# Substitutions in a minibinder against a Bacilli DNA alkylation repair enzyme

The target is a DNA alkylation repair enzyme from Bacilli.

Target sequence: MKRPWDRYTYCQVFENLRDEQLASPMEAYMKHNFPFLGIKSPARNEALKNYFAEHEIPEKQQLFKEVWEIYQLPEREYQYVAIALLSKKIKALTFEDLSFIEKLITEKSWWDSVDSIAPSIVGEIVKKDRPNGEKVMRLWSDSDNMWLNRSAILHQLKYKNETNENILEEIILNHAESNEFFIQKAIGWALREYAKTNPVFVQQFVEVNELKPLSKREALKHFK

Starting binder sequence: VKLFWFEIFNNDDGSMSAKFLFTYSPNVSIYVFARNDGDDDDNDIDFDVDVEADDSVDEDEIEELVKSATKQVLEIYKKALKKKR

Predicted structure:
């Protein structure tokens, strides 16, 4: 019999794991953009697993409120565990929920949170409803927010042979002239990953289009 | 370069990821993210390297420091990958 959901006990699990000695180098790794509790991924994942085995998870409407409240806490692991909580209901998410996901991507943004949301949560939502999901991805591609741009570039990262090559090309070309490091890296990463499925497509795409040197180098990193 | 901190963890899809922070004097920090695709092939390790360095640090010196850091990453990552098997 599972216990009722309680945000306080959820957050207290991670607060009890606080380690200020580990927090310092973890903060340094994220370039001091966020304070940390000091919980490494293996310990955090074990704590999440144990909590979810013993507790109910809210239905979608309450879930978004709980996820948002936890996401507002200062220490970075709280953003990680808020995203993990949301991920427990990933199959219930639809394209209409992308407006909430957008808030998570644009708040407290850095590559660690964005890359945990875009290929997984966003990718699954879009794959379930390509026409509506891809319309939102085009809006994110046209956004002034770099992290929404990066999310649009990366949403197909795990699709392999289910990749829509047309929208992959469209979004990458929309950003091919960007001077932003994180955009150039995202383009390179998306192409490098897709090259594992269709290397001819990626080779031809990079040859016929002008990509920034960083994007091109990363896209072709494993070619002979 | 001096290894300041690292973390290795397994992903749900069977891949292994690692984060490394190296320092060299107070003027250079090297951030490395390493990941494979879940295969046992050691040649499929991807590196993302980011360097913060004072303008006074020579680019040739930075290149040597990055090579030293990535060599250490490969040694640690491959050892951890073998333990996973």

All structures and binding effects described here, however plausible, are computed predictions rather than measurements.

## p.Phe9Gln

Phe9, in the binder's first strand, lies against target Ser41 and Pro42. Model output for p.Phe9Gln indicates greatly impaired binding, and the starting design remains the current lead. The mutant cannot be placed reliably on the target. A flexible, polar glutamine is probably a poor replacement for an aromatic face beside the proline ring.

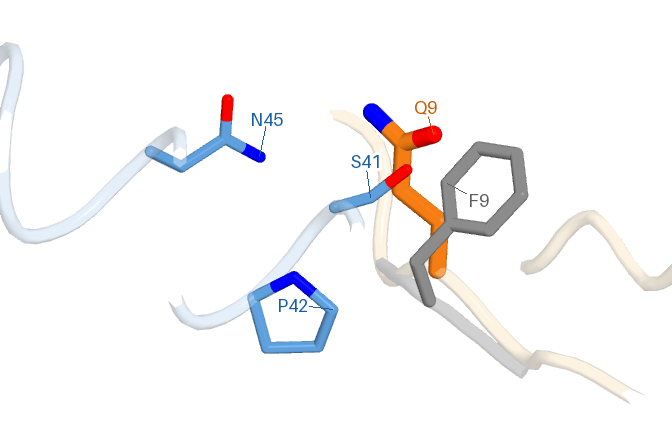
p.Phe9Gln overlaid on the earlier pose near Ser41, Pro42 and Asn45, with the old side chain gray, the new one orange and target residues blue. Here and below, any dashes link polar atoms that lie close in one sampled model; the text goes by what most predictions agree on, which may be fewer bonds.

## p.Phe33Leu/p.Asp46Gln/p.Asp48Tyr

Binder Phe33, in strand 3, grazes target Tyr29. In strand 4, Asp46 forms a salt bridge with target Arg192 and a hydrogen bond with His222, while Asp48 pairs with target Lys185 close to the like-charged Glu218. On this prediction, the three substitutions would make binding much weaker, and none is kept. No dependable binding mode emerges. Removing two salt-bridging carboxylates is a plausible cause, but the individual effects cannot be separated.

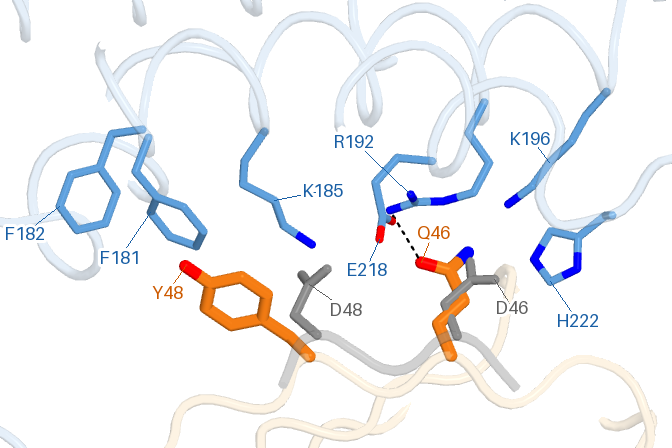
p.Asp46Gln and p.Asp48Tyr near target Lys185, Arg192, Glu218 and His222.

## p.Glu7Val

Binder Glu7, in strand 1, rests against target Lys40 and Ser41 and hydrogen-bonds to the serine's backbone and side chain. The predicted effect of p.Glu7Val on binding, judged against the current lead, is a large reduction. The mutant's position is uncertain, and it is discarded. Valine's side chain cannot accept hydrogen bonds, which likely removes an anchor at Ser41.

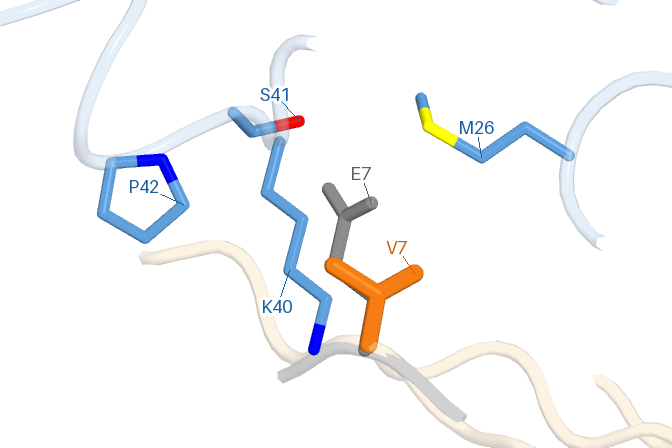
p.Glu7Val overlaid on the earlier pose near target Lys40, Ser41 and Pro42.

## p.Phe6Asp

Binder Phe6, in strand 1, makes only marginal contact with target Lys40. For p.Phe6Asp, the model suggests a probable improvement in binding, and this mutant becomes the current lead. Asp6 hydrogen-bonds to Lys40 through its own backbone. A smaller side chain may let the strand approach more closely, and its negative charge may suit the lysine, although no salt bridge appears.

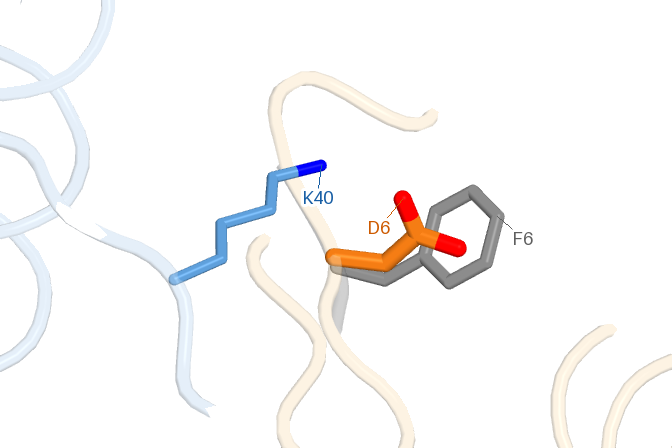
p.Phe6Asp beside target Lys40.

## p.Ile8Phe/p.Phe9Arg/p.Asp46Gln

Binder Ile8 brushes target Pro42, Phe9 covers Ser41 and Pro42, and Asp46 bonds with Arg192 and His222. Model output for this mutant shows severely impaired binding, so the current lead stands. Its placement is unresolved. The loss of the ring at position 9 and of the charge at position 46 both recur from earlier weak mutants, but neither is isolated here.

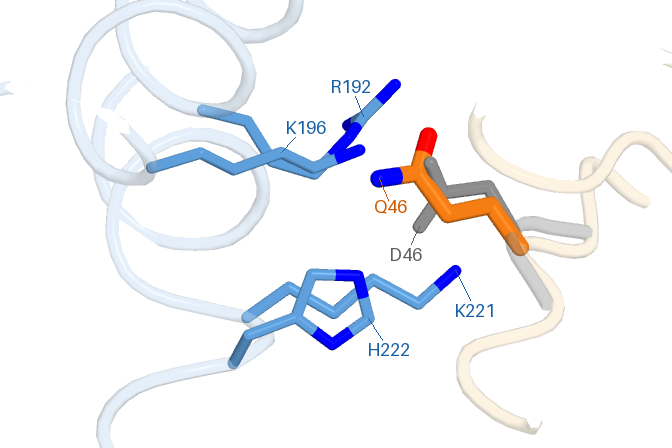
p.Asp46Gln overlaid on the earlier pose near target Arg192, Lys196 and His222.

## p.Lys19Tyr

Binder Lys19, in strand 2, lies along target Tyr29. On this prediction, p.Lys19Tyr would make binding weaker, and lysine is retained. Tyr19 keeps the Tyr29 contact and reaches target Trp111, while binder Asp37 gains contact with Lys196. These additions do not explain the decline, although a flexible cation may suit the aromatic surroundings better than another ring.

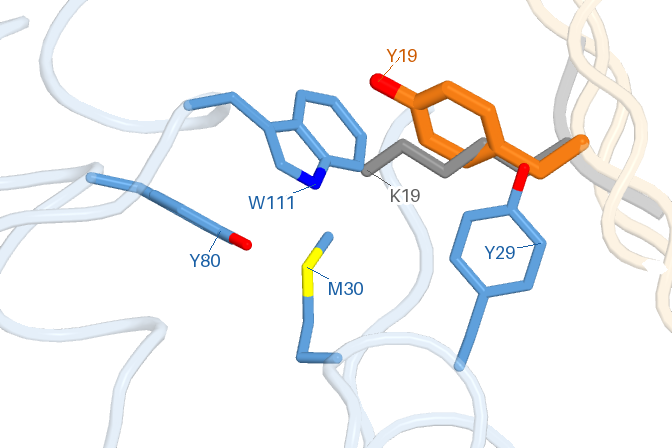
p.Lys19Tyr near target Tyr29, Met30, Tyr80 and Trp111.

## p.Phe33Ile

In the current lead, binder Phe33 lightly touches target Tyr29 and Trp111. The computed effect of p.Phe33Ile on binding is a large reduction, and the substitution is dropped. The model finds no convincing arrangement of the complex. Such light contacts hardly account for this, so the ring may also support the binder's own structure.

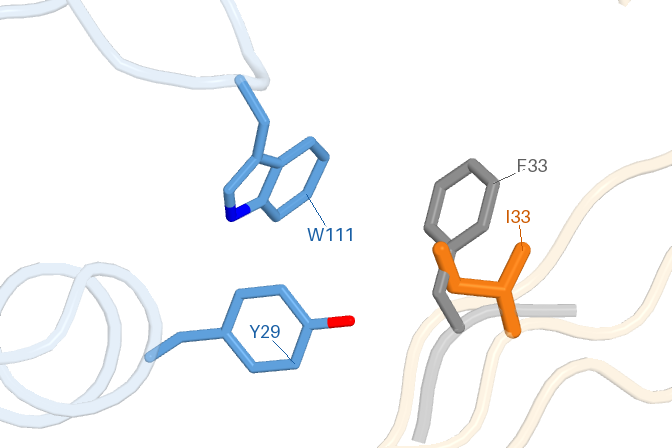
p.Phe33Ile near target Tyr29 and Trp111.

## p.Asp50Tyr

Binder Asp50, in strand 4, forms a salt bridge with target Lys31. For p.Asp50Tyr, the prediction is a probable, severe impairment of binding, leaving the current lead unchanged. The mutant has no well-defined docking position. Tyrosine removes the charge pairing and adds bulk, and either could be responsible.

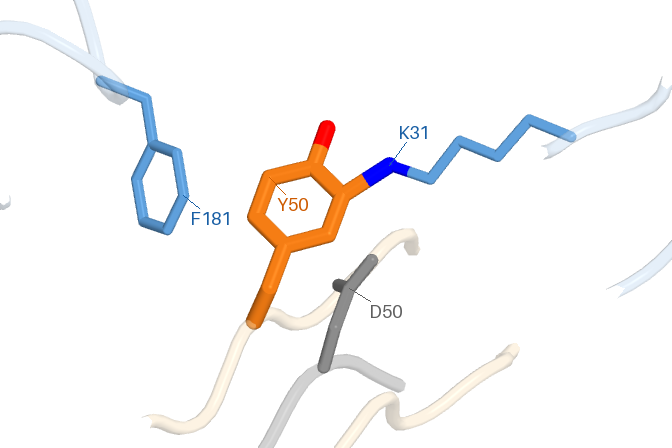
p.Asp50Tyr near target Lys31 and Phe181.

## p.Glu7Lys

Binder Glu7 still contacts target Lys40 and hydrogen-bonds to Ser41. Model output for p.Glu7Lys points to greatly impaired binding, and glutamate stays. As with valine, the complex is poorly determined. Neither replacement offers a side-chain hydrogen-bond acceptor, the likely shared defect, and lysine also brings positive charge next to Lys40.

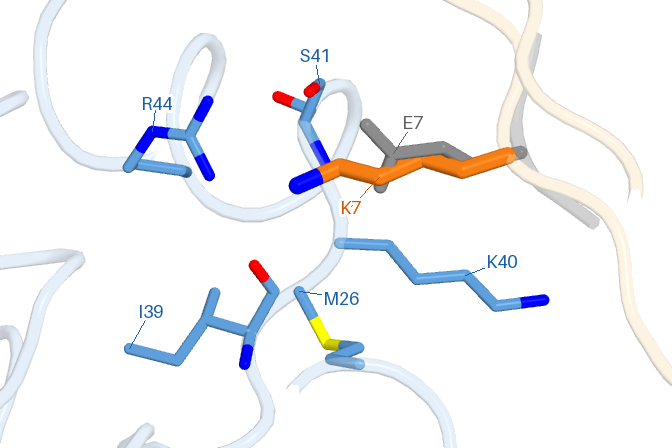
p.Glu7Lys overlaid on the earlier pose near target Lys40, Ser41 and Arg44.

## p.Asp6Trp

Binder Asp6 holds target Lys40 through a backbone hydrogen bond. On this prediction, p.Asp6Trp would make binding far weaker, so it is not carried forward. No trustworthy placement is obtained. Aspartate ranks above phenylalanine here and tryptophan below both, suggesting that increasing bulk hinders the strand's approach to Lys40.

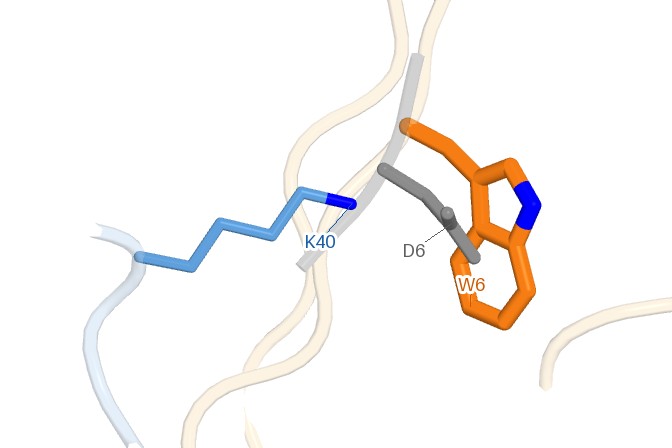
p.Asp6Trp beside target Lys40.

## p.Phe4Leu

Binder Phe4, in strand 1, sits against target Pro25. Judged against the current lead, the predicted effect of p.Phe4Leu on binding is roughly neutral, and phenylalanine is kept. Leu4 makes no persistent target contact, binder Leu21 picks up Pro25, and binder Trp5 loses a contact with Lys40. The ring at position 4 appears dispensable, perhaps because Leu21 compensates.

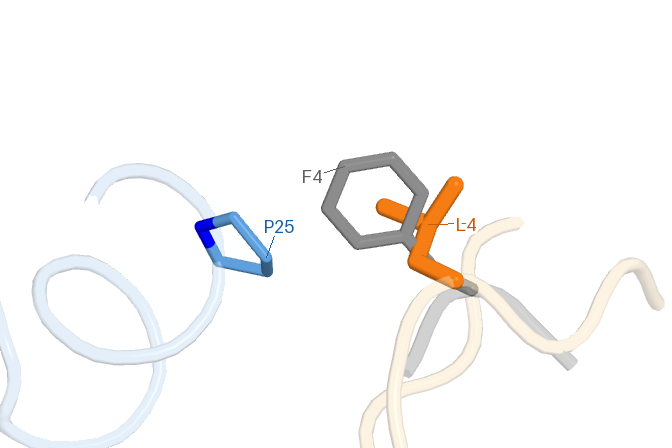
p.Phe4Leu beside target Pro25.

## p.Tyr31His

Binder Tyr31, in strand 3, lies against target Tyr29 and Lys31. For p.Tyr31His, the model indicates a probable impairment of binding, and the current lead is unchanged. His31 still touches Tyr29 and adds a hydrogen bond to its backbone, but loses Lys31. The new bond apparently does not make up for the smaller ring's reduced coverage.

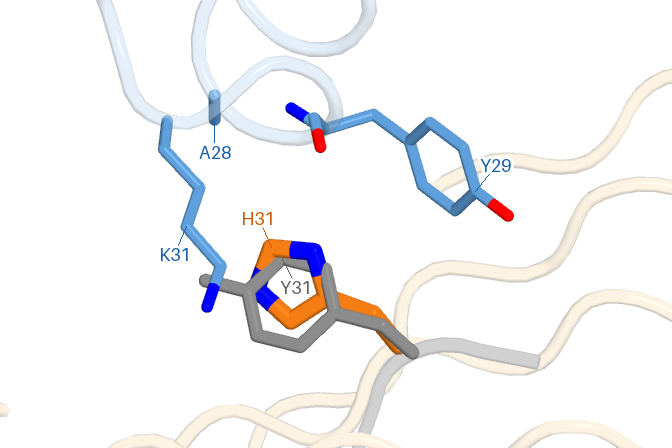
p.Tyr31His near target Ala28, Tyr29 and Lys31.

## p.Trp5Phe

Binder Trp5, in strand 1, nestles among target Pro25, Met26, Tyr29 and Lys40. Model output for p.Trp5Phe shows improved binding, making this mutant the current lead. Phe5 keeps the same partners, and binder Phe4 gains contact with target Ala28. The smaller ring may fit this largely nonpolar site more comfortably and let the strand settle.

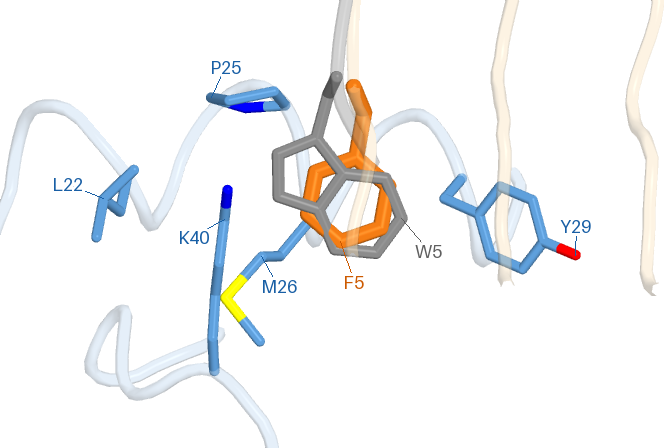
p.Trp5Phe among target Pro25, Met26, Tyr29 and Lys40.

## p.Phe4Tyr/p.Phe9Trp/p.Phe47Leu

Binder Phe4 touches target Pro25 and Ala28, Phe9 covers Ser41 and Pro42, and Phe47, in strand 4, hydrogen-bonds through its backbone to Lys221. On this prediction, the combination would make binding stronger, and all three substitutions enter the current lead. Tyr4 keeps Pro25 but loses Ala28, while Trp9 and Leu47 preserve the earlier contacts. A broader ring over Pro42 could help, but this mutant cannot assign the gain to one substitution.

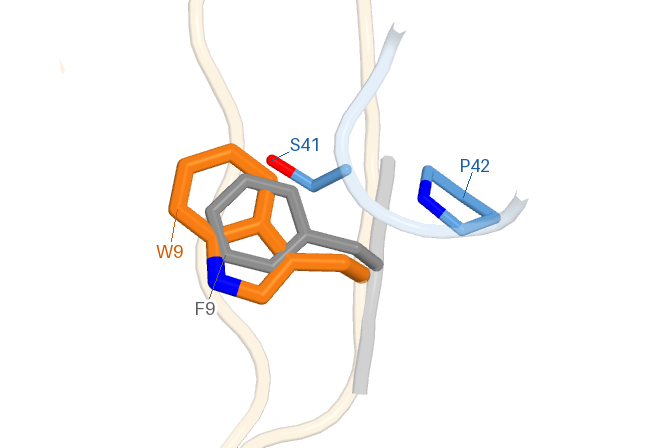
p.Phe9Trp beside target Ser41 and Pro42.

## p.Phe33Arg

Binder Phe33 now rests against target Trp111. The computed effect of p.Phe33Arg on binding is a reduction, and phenylalanine stays. Arg33 retains Trp111 and binder Glu7 gains close contact with Ser41, so the contacts do not explain the loss. Arginine's flat guanidinium group may partly mimic a ring, which would fit its milder penalty than isoleucine's, although the two are tested in different leads.

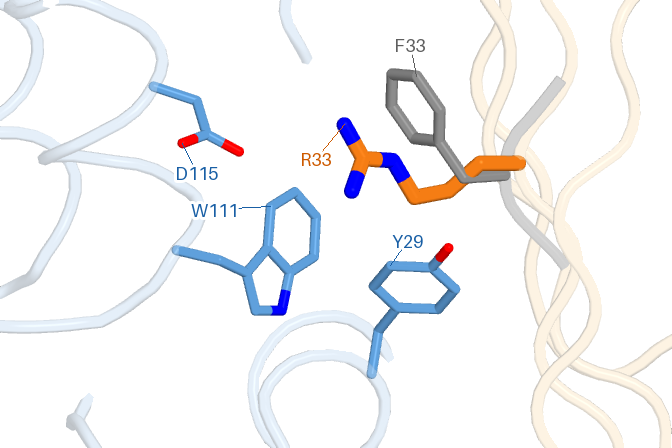
p.Phe33Arg near target Tyr29, Trp111 and Asp115.

## p.Leu47Phe

Binder Leu47 meets target Lys221 through a backbone hydrogen bond. For the reversion p.Leu47Phe, binding is predicted to be about the same, and leucine is retained. Phe47 makes the same bond, as expected for a main-chain interaction. The earlier triple mutant's gain therefore probably comes from Tyr4, Trp9 or both.

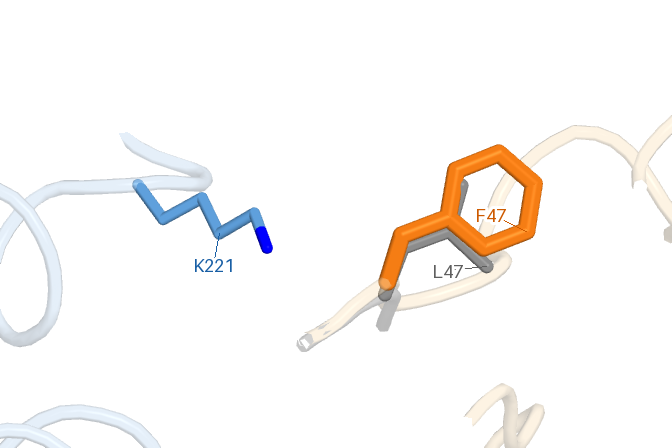
p.Leu47Phe beside target Lys221.

## Final design and target preferences

The best design overall is p.Phe4Tyr/p.Trp5Phe/p.Phe6Asp/p.Phe9Trp/p.Phe47Leu. It is predicted to bind far better than the starting design, with a confidently modelled interface.

Final binder sequence: VKLYFDEIWNNDDGSMSAKFLFTYSPNVSIYVFARNDGDDDDNDIDLDVDVEADDSVDEDEIEELVKSATKQVLEIYKKALKKKR

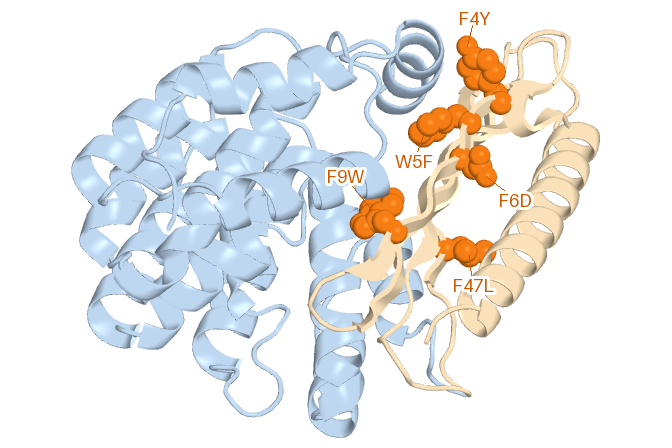
The final complex, with the target pale blue, the binder pale orange and side chains that differ from the start shown as orange spheres.

Along binder strand 1, the predictions favor phenylalanine over tryptophan at position 5, against target Pro25, Met26 and Tyr29. They also favor a small, acidic residue at 6 beside Lys40, glutamate at 7 to hydrogen-bond with Ser41, and an aromatic ring at 9 over Pro42. Positions 4 and 47 tolerate the alternatives tested.

Around target Tyr29, Lys31 and Trp111, the preferred binder residues are Lys19, Tyr31 and Phe33. Binder Leu21 and the backbone of Val32 also engage Tyr29 but are never varied.

The target's basic residues appear to call for acidic partners: binder Asp46 for Arg192, Asp48 for Lys185, Asp50 and Glu52 for Lys31, and Asp37 for Lys196. Only Asp50 is tested alone, and Asp37 and Asp48 also lie near target glutamates, so support for the others is less direct.

The predictions argue against bulk at position 6, removing the carboxylates at 7 and 50, giving up the rings at 9 and 33, and placing tyrosine at 19 or histidine at 31, even where a substitution adds a contact.